Nanobody substitutions against a Leeuwenhoekiella transcriptional regulator

The nanobody covers a patch of helices and loops on a transcriptional regulator from Leeuwenhoekiella, where exposed hydrophobic side chains lie among charged ones. The target sequence may represent just one domain of the protein. All structures and outcomes here are computed, and none has been tested at the bench.

Target: MKAPSKKPNLSPYERYLLSALAYGVPVGKLPVILEFYSIEANSIGIVDKHLRSLRKKFNCKTNTQLVYELRNRVVALDLEGIGLRTLGFENPE

Starting nanobody: QVQLVESGGGLVQAEGSLRLSCLVSGDIDSIYILGWYRQAPGKQREFVARITSGGRTGYADSVRGRFTISKDNSKKTLYLQMGSLQPEDTAVYYCRLVSYNSYWGQGTQVTVSS

Here is the predicted structure of the unmutated complex.
């Protein structure tokens, strides 16, 4: 029996997607985040499918709502090392 | 639109060295990851090494310390320097580019004899 939509853990896939969205990474760059963290099933189509699944799992209508609801689960990302500095993103302060 | 062409594979004796190259052609995003994967007969393809557009590198534990990934932006070429090769490194090695889309090369065979 599955617990209500609040879950204590996210898969590595879900955790990195959530965290990247929280730092403002565009959806089109999520494959790069996943590859950096060694998640090979990272095509944009697979990413889109996972984002839809996450929104359903947590009863959210938008990615923004999803990030807000799960904000305590965000982990630090090495955006400079990934090469996102040219988009104006910085490490979190 | 993007093509990846590997070269430099071949037969090498155990403890030997080999350098793989991957020429990247076409227009690519300024933000990407280039990497090497390998697949031995009867096994799943596995990650070997990656380098980000910003120059950060990562390695599988099985190759750390023996392999070095690098890139030359002016030549649009990704490299894998393989040292202290062992028979278990025998595989087809694939170049991969991840950006909005994901691209794979055709692979180059590396065979390490004992």
């Amino acid at each position: 029996m599955k617990a209500p939509s609040k879950k204590p853990n996210l898969s590595p896939y879900e955790r990195y997607l959530l965290s990247a969205l929280a730092y403002g990474v565009p959806v089109g760059k999520l494959p790069v985040i996943l590859e950096f963290y060694s998640i090979e099933a990272n095509s944009i189509g697979i990413v889109d499918k996972h984002l839809r699944s996450l929104r359903k799992k947590f009863n959210c209508k938008t990615n923004t709502q999803l990030v807000y609801e799960l904000r305590n689960r965000v982990v630090a990302l090495d955006l400079e090392g990934i090469g996102l500095r040219t988009l104006g993103f910085e490490n979190p302060e | 639109q993007v093509q990846l062409v590997e070269s430099g594979g071949g037969l090498v004796q155990a403890e030997g060295s080999l350098r793989l190259s991957c020429l990247v052609s076409g227009d690519i995003d300024s933000i990407y990851i280039l990497g090497w994967y390998r697949q031995a007969p009867g096994k799943q393809r596995e990650f070997v090494a990656r380098i980000t557009s910003g120059g950060r590198t990562g390695y599988a534990d099985s190759v750390r310390g023996r392999f070095t990934i690098s890139k030359d932006n002016s030549k649009k070429t990704l490299y894998l320097q393989m040292g202290s090769l062992q028979p278990e490194d025998t595989a087809v090695y694939y170049c991969r580019l991840v950006s909005y889309n994901s691209y794979w090369g055709q692979g180059t065979q590396v065979t390490v004899s004992s």

Residues are numbered sequentially along each chain, not by an antibody scheme. Each variant carries substitutions in the nanobody and is compared with the parent, the best design so far.

1. Problem: Does I33E, in CDR1, improve predicted binding over the parent? Solution: No, it declines. I33 rests against target V32, E35 and F36, and the variant has no reliable placement. A carboxylate probably suits neither the hydrophobic surface nor the nearby acid.

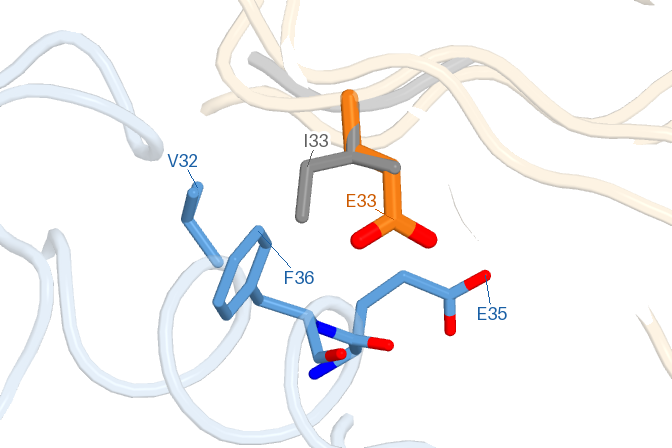
I33E is overlaid on the parent's pose near target V32, E35 and F36, with the old side chain gray, the new one orange and target residues blue. Each close-up shows one of several predicted models, with close polar atoms joined by dashes; a bond that most other predictions lack is treated as absent in the text.

2. Problem: What should R50M, in CDR2, do to binding? Solution: Probably weaken it. R50 lies against target F36 and hydrogen-bonds to S38 and the E35 backbone. Methionine cannot donate those bonds, which may be why the complex becomes uncertain.

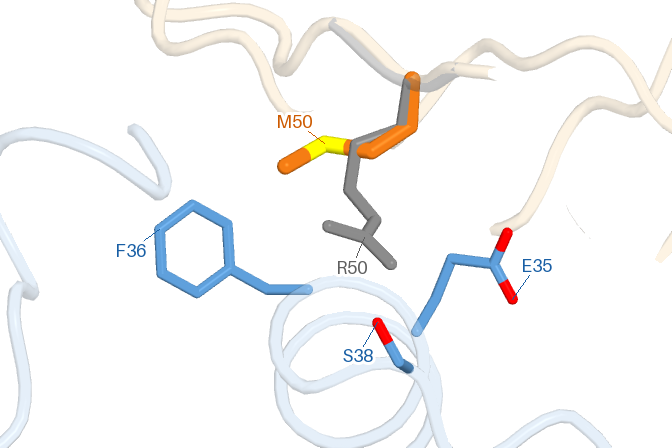
R50M is overlaid on the parent's pose near target E35, F36 and S38.

3. Problem: Does R50P help, hurt or make no difference? Solution: It hurts in the prediction. No dependable pose emerges. Proline also lacks arginine's hydrogen-bond donors, and it may distort the strand.

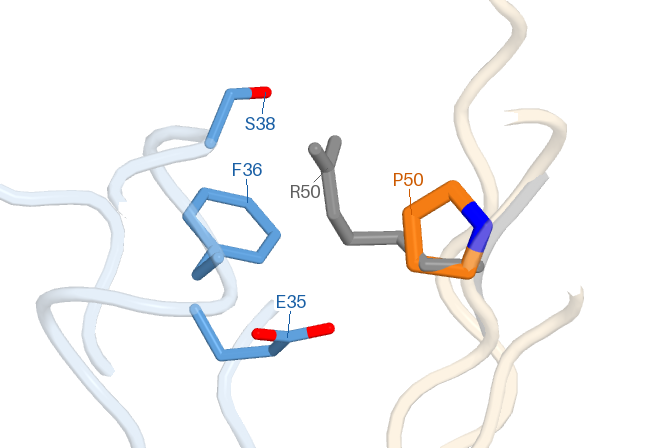
R50P is overlaid on the parent's pose beside target E35, F36 and S38.

4. Problem: Do I31T in CDR1 and T52L in CDR2 together improve predicted binding? Solution: No, it falls. I31 touches target K29, G83, L84 and L87, while T52 fits against F36, G81 and I82 and hydrogen-bonds to the G81 backbone. The variant docks uncertainly. Leucine loses the hydroxyl, but the pair does not isolate that effect.

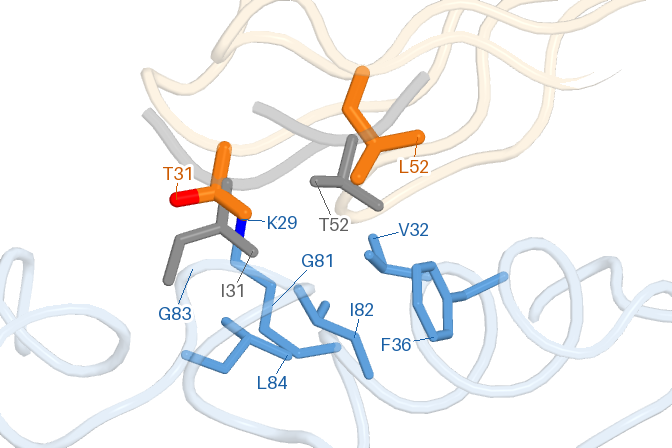
I31T and T52L are shown with target K29, V32, F36 and G81 to L84.

5. Problem: What would you expect from I33V with T52L? Solution: Probably weaker binding. No convincing pose remains. Valine may reach less of target V32 and F36, and leucine may crowd G81, so either could be responsible.

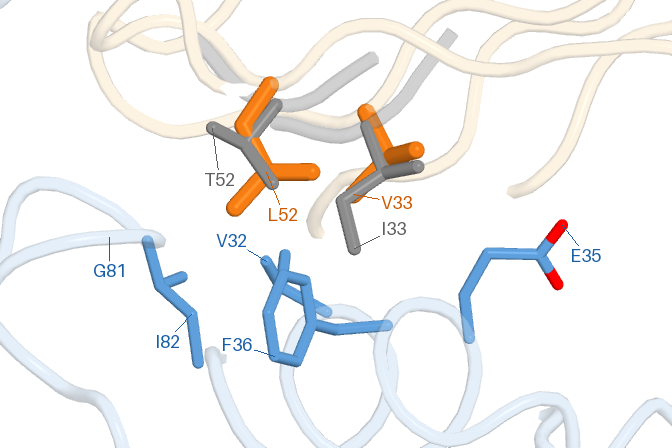
I33V and T52L are shown with target V32, E35, F36, G81 and I82.

6. Problem: Is I33L with T52M helpful, harmful or neutral? Solution: Harmful, by prediction. Both original residues touch target F36, and the variant cannot be placed with confidence. Shape may matter here as much as hydrophobicity, though the two effects are inseparable.

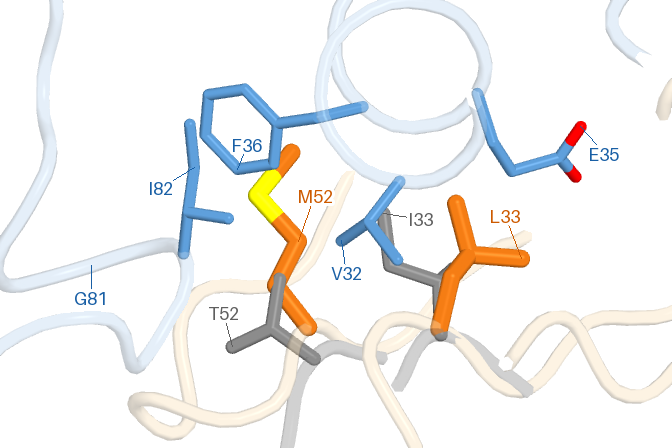
I33L and T52M are overlaid on the parent's pose near target V32, E35, F36, G81 and I82.

7. Problem: Does T52Q alone improve on the parent? Solution: No, predicted binding declines. Glutamine can donate a hydrogen bond, yet the docking is unsettled. It is probably too long to replace threonine beside the target's G81 backbone.

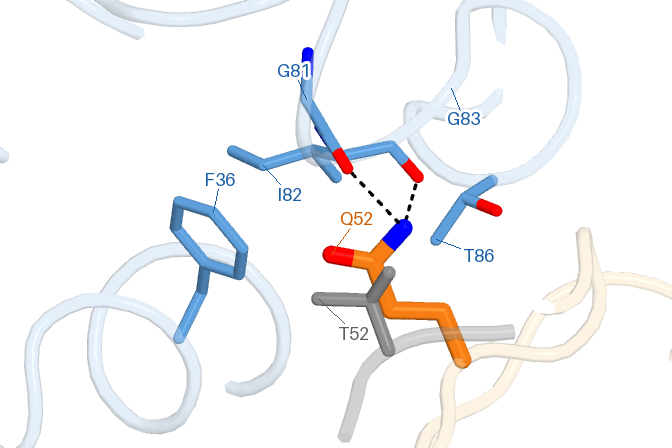
T52Q is shown with target F36, G81, I82, G83 and T86.

8. Problem: How should I31Q affect binding? Solution: Probably weaken it. Isoleucine's fit against target K29, G83, L84 and L87 gives way to an unreliable pose. A longer, flexible amide may sit poorly where a compact, branched residue fits.

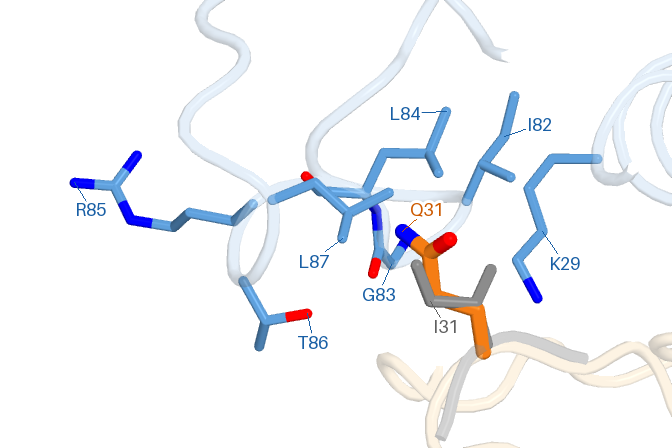
I31Q is overlaid on the parent's pose near target K29 and I82 to L87.

9. Problem: How would you rate R56K, in CDR2? Solution: It helps predicted binding. Lysine keeps arginine's salt bridge to target D78 and its contact with G81, and also leans on F36. Its slimmer tip may allow the closer fit. This variant becomes the parent.

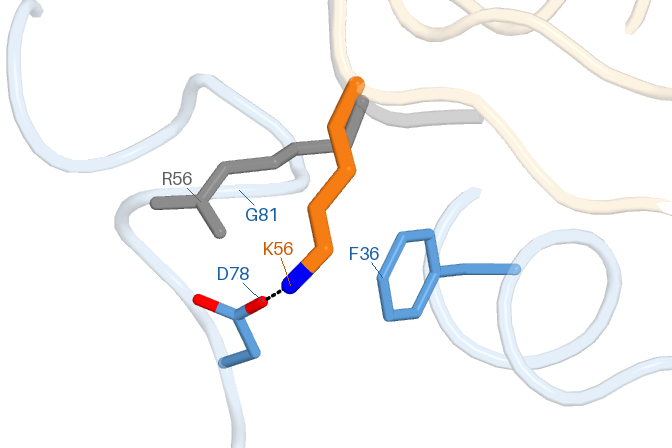
R56K is shown with target F36, D78 and G81.

10. Problem: Does G58K, in CDR2, improve predicted binding? Solution: No, it drops. Glycine has no steady contact, and lysine gains a hydrogen bond to target S38. However, binder R50 loses its bonds to S38 and the E35 backbone, suggesting that the lysine displaces a more useful neighbour.

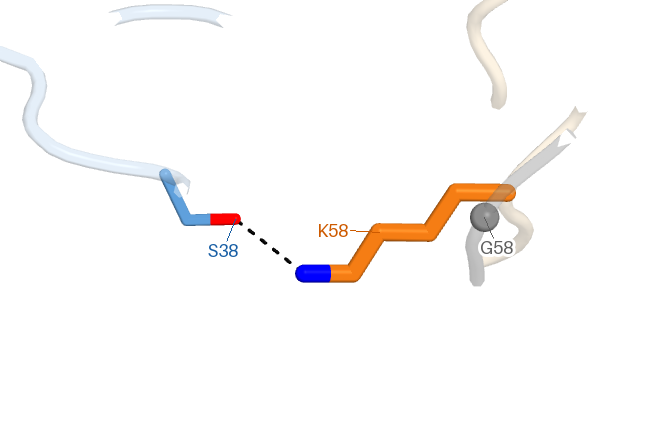
G58K is shown with target S38.

11. Problem: What is G54A, in CDR2, likely to do to binding? Solution: Probably strengthen it. Glycine makes no lasting contact, and alanine only grazes target E80, G81, I82 and G83. So light a touch hardly explains the gain, though alanine may steady the loop. G54A joins the parent.

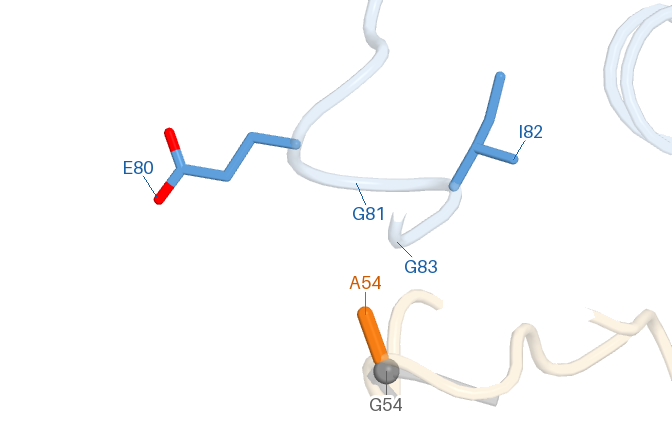
G54A is shown with target E80, G81, I82 and G83.

12. Problem: Do R96Q and S102E, both in CDR3, help, hurt or change nothing? Solution: They hurt the prediction badly. R96 forms a salt bridge with target E35 and a hydrogen bond with N42, which S102 just brushes. No trustworthy pose survives. Losing a positive charge and adding a negative one near this acidic surface could both contribute.

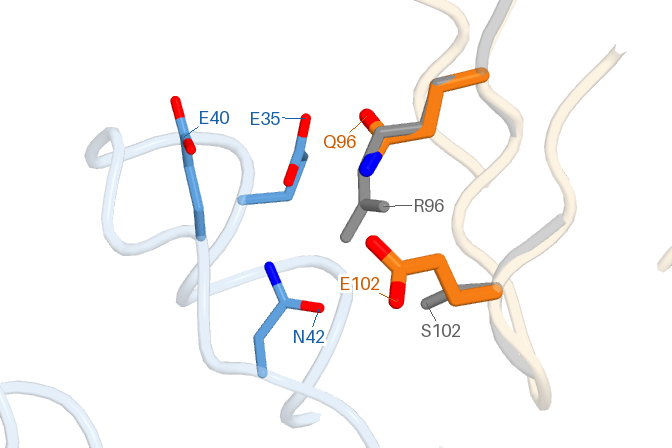
R96Q and S102E are overlaid on the parent's pose near target E35, E40 and N42.

13. Problem: Does I31Y with V98G, in CDR3, improve predicted binding? Solution: No, it falls sharply. I31 sits against target K29, G83 and L84, and V98 against P31, V32 and E35. The variant's placement is doubtful. Tyrosine may be too bulky and glycine may leave a gap, but neither is tested alone.

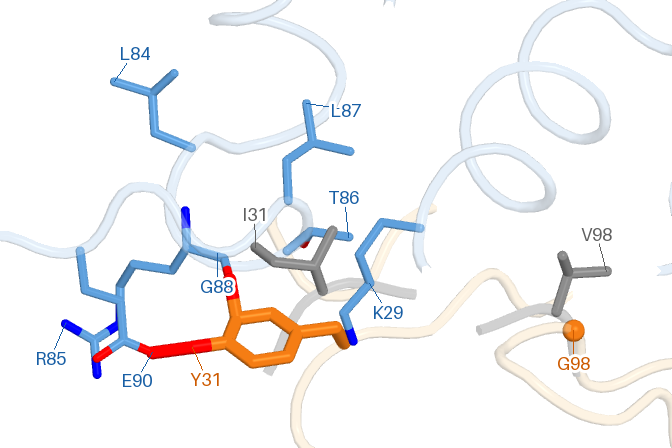
I31Y and V98G are shown with target K29, L84 to G88 and E90.

14. Problem: What do you expect D29Y, in CDR1, to do to binding? Solution: Probably weaken it. Aspartate forms a salt bridge with target K29, which tyrosine merely skims. Binder R45 and R96 gain contacts with target E40, and R96 settles against E35, but these apparently do not repay the lost charge pair.

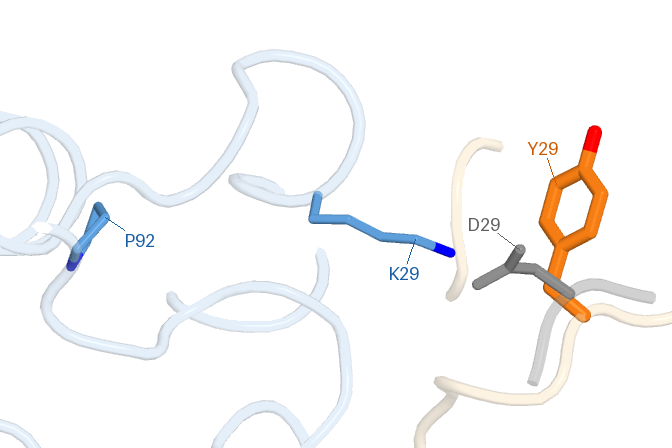
D29Y is shown with target K29 and P92.

15. Problem: Is I31D with K56R helpful, harmful or neutral? Solution: Very harmful in the prediction. D31 still touches target K29 and L84 but loses G83, and binder T52 loses its packing against G81. R56 keeps the lysine's contacts, although it reverses an earlier gain. A charge beside hydrophobic L84 may be costly, but the blame cannot be divided.

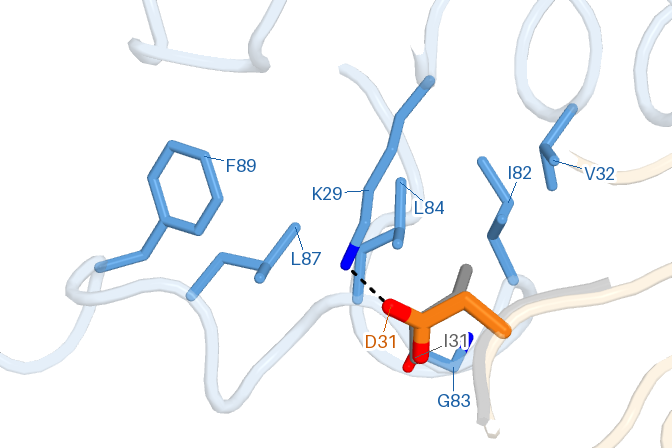
I31D is shown with target K29, V32, I82, G83, L84, L87 and F89.

16. Problem: Does T52S with Y100D, in CDR3, improve on the parent? Solution: Yes, predicted binding improves. Serine keeps the hydrogen bond to the target's G81 backbone and the contacts with F36 and I82, but no longer packs against G81. D100 trades tyrosine's contact with target G28 for a salt bridge to K29, while binder I31 stops packing against that lysine. The new charge pair is a plausible cause, though it is not isolated. Both substitutions are carried forward.

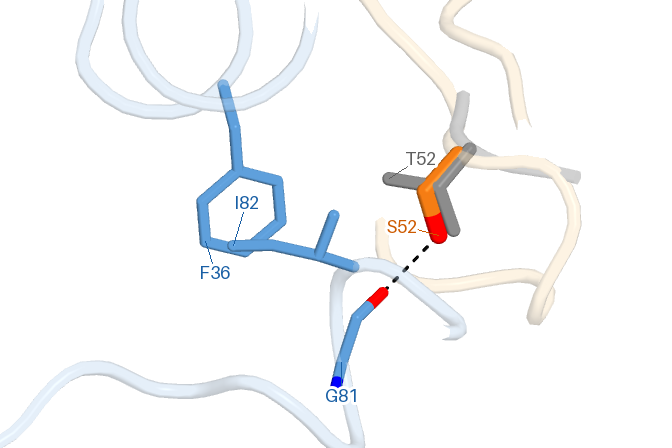
T52S is shown with target F36, G81 and I82.

17. Problem: What should S53R with K56G, both in CDR2, do to binding? Solution: Probably weaken it greatly. S53 hydrogen-bonds to the target's I82 backbone, and K56 pairs with D78 while touching F36 and G81. The variant finds no secure pose, perhaps through crowding at 53, the lost salt bridge, or both.

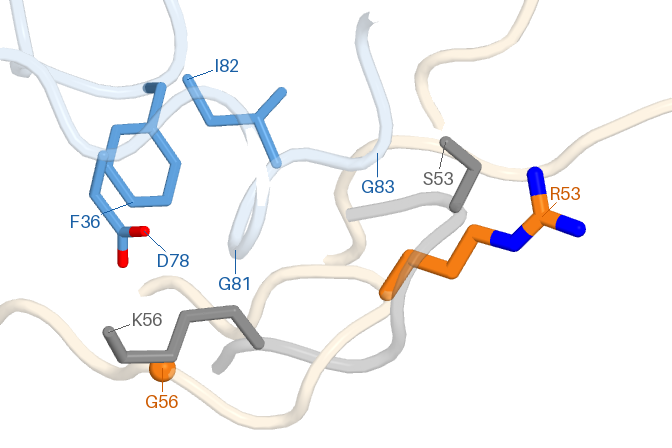
S53R and K56G are shown with target F36, D78, G81, I82 and G83.

18. Problem: How would you rate I31T on its own? Solution: About neutral in the prediction. Threonine keeps the backbone hydrogen bond to target K29 and the contact with L84, and replaces packing against G83 with a hydrogen bond to its backbone. This points to T52L as the trouble in variant 4, although the parent has since changed. I31 stays.

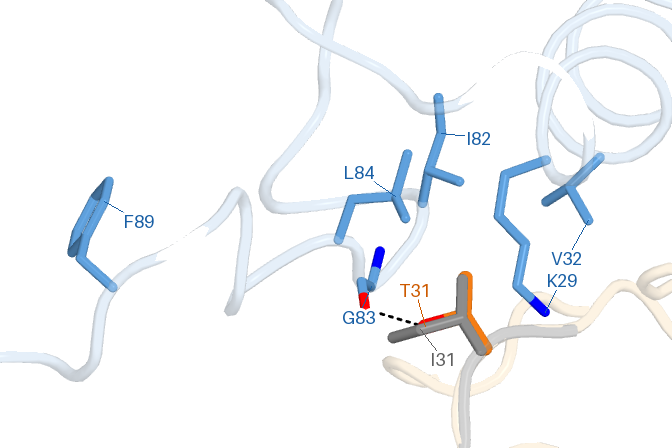
I31T is shown with target K29, V32, I82, G83, L84 and F89.

19. Problem: Does R50N improve predicted binding? Solution: No, it is on a par with the parent. Asparagine keeps the hydrogen bonds to the backbone of target E35 and F36, but gives up S38 and the packing against F36. Binder F47 now touches S38, and R45 and R96 engage target E40. Given the methionine and proline results on an earlier parent, donating hydrogen bonds seems to matter more here than charge. R50 stays.

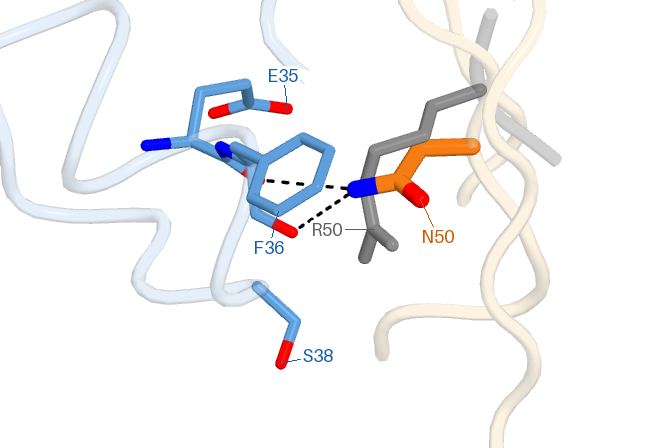
R50N is shown with target E35, F36 and S38.

The best design is variant 16, which carries T52S, G54A, R56K and Y100D. It is predicted to bind far better than the starting nanobody, with moderate confidence in the interface.

Final nanobody: QVQLVESGGGLVQAEGSLRLSCLVSGDIDSIYILGWYRQAPGKQREFVARISSAGKTGYADSVRGRFTISKDNSKKTLYLQMGSLQPEDTAVYYCRLVSDNSYWGQGTQVTVSS

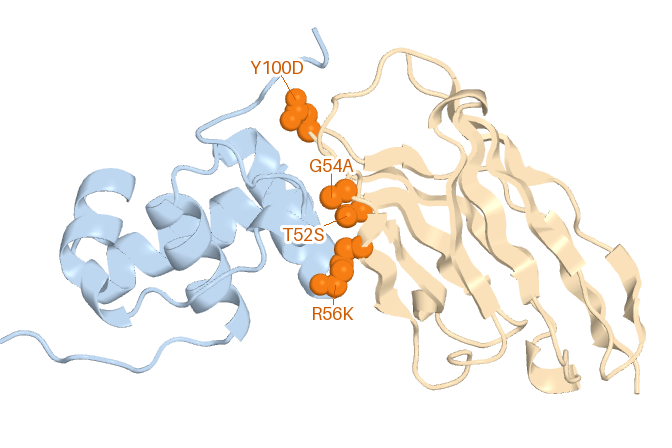
The final complex shows the target in pale blue and the binder in pale orange, with side chains that differ from the start as orange spheres.

What does this target want from a binder? The predictions favor complementary charges: acids at binder positions 29 and 100 for target K29, lysine at 56 for D78, and arginine at 96 for E35, which framework Y37 also hydrogen-bonds. Binder I33 and V98 cover the helical face spanning target P31, V32, E35 and F36, while position 31 suits a compact, branched residue, isoleucine or threonine, against L84. The target's exposed backbone calls for hydrogen-bond donors, with arginine or asparagine at binder position 50 and small hydroxyl residues at 52 and 53. Alanine is preferred to glycine at 54.

The predictions argue against longer side chains at binder positions 31 and 52, an acid at 33, loss of the donor at 50, a lysine at 58 that disturbs R50, and removal of the salt bridges. Lessons drawn only from paired substitutions are the least certain.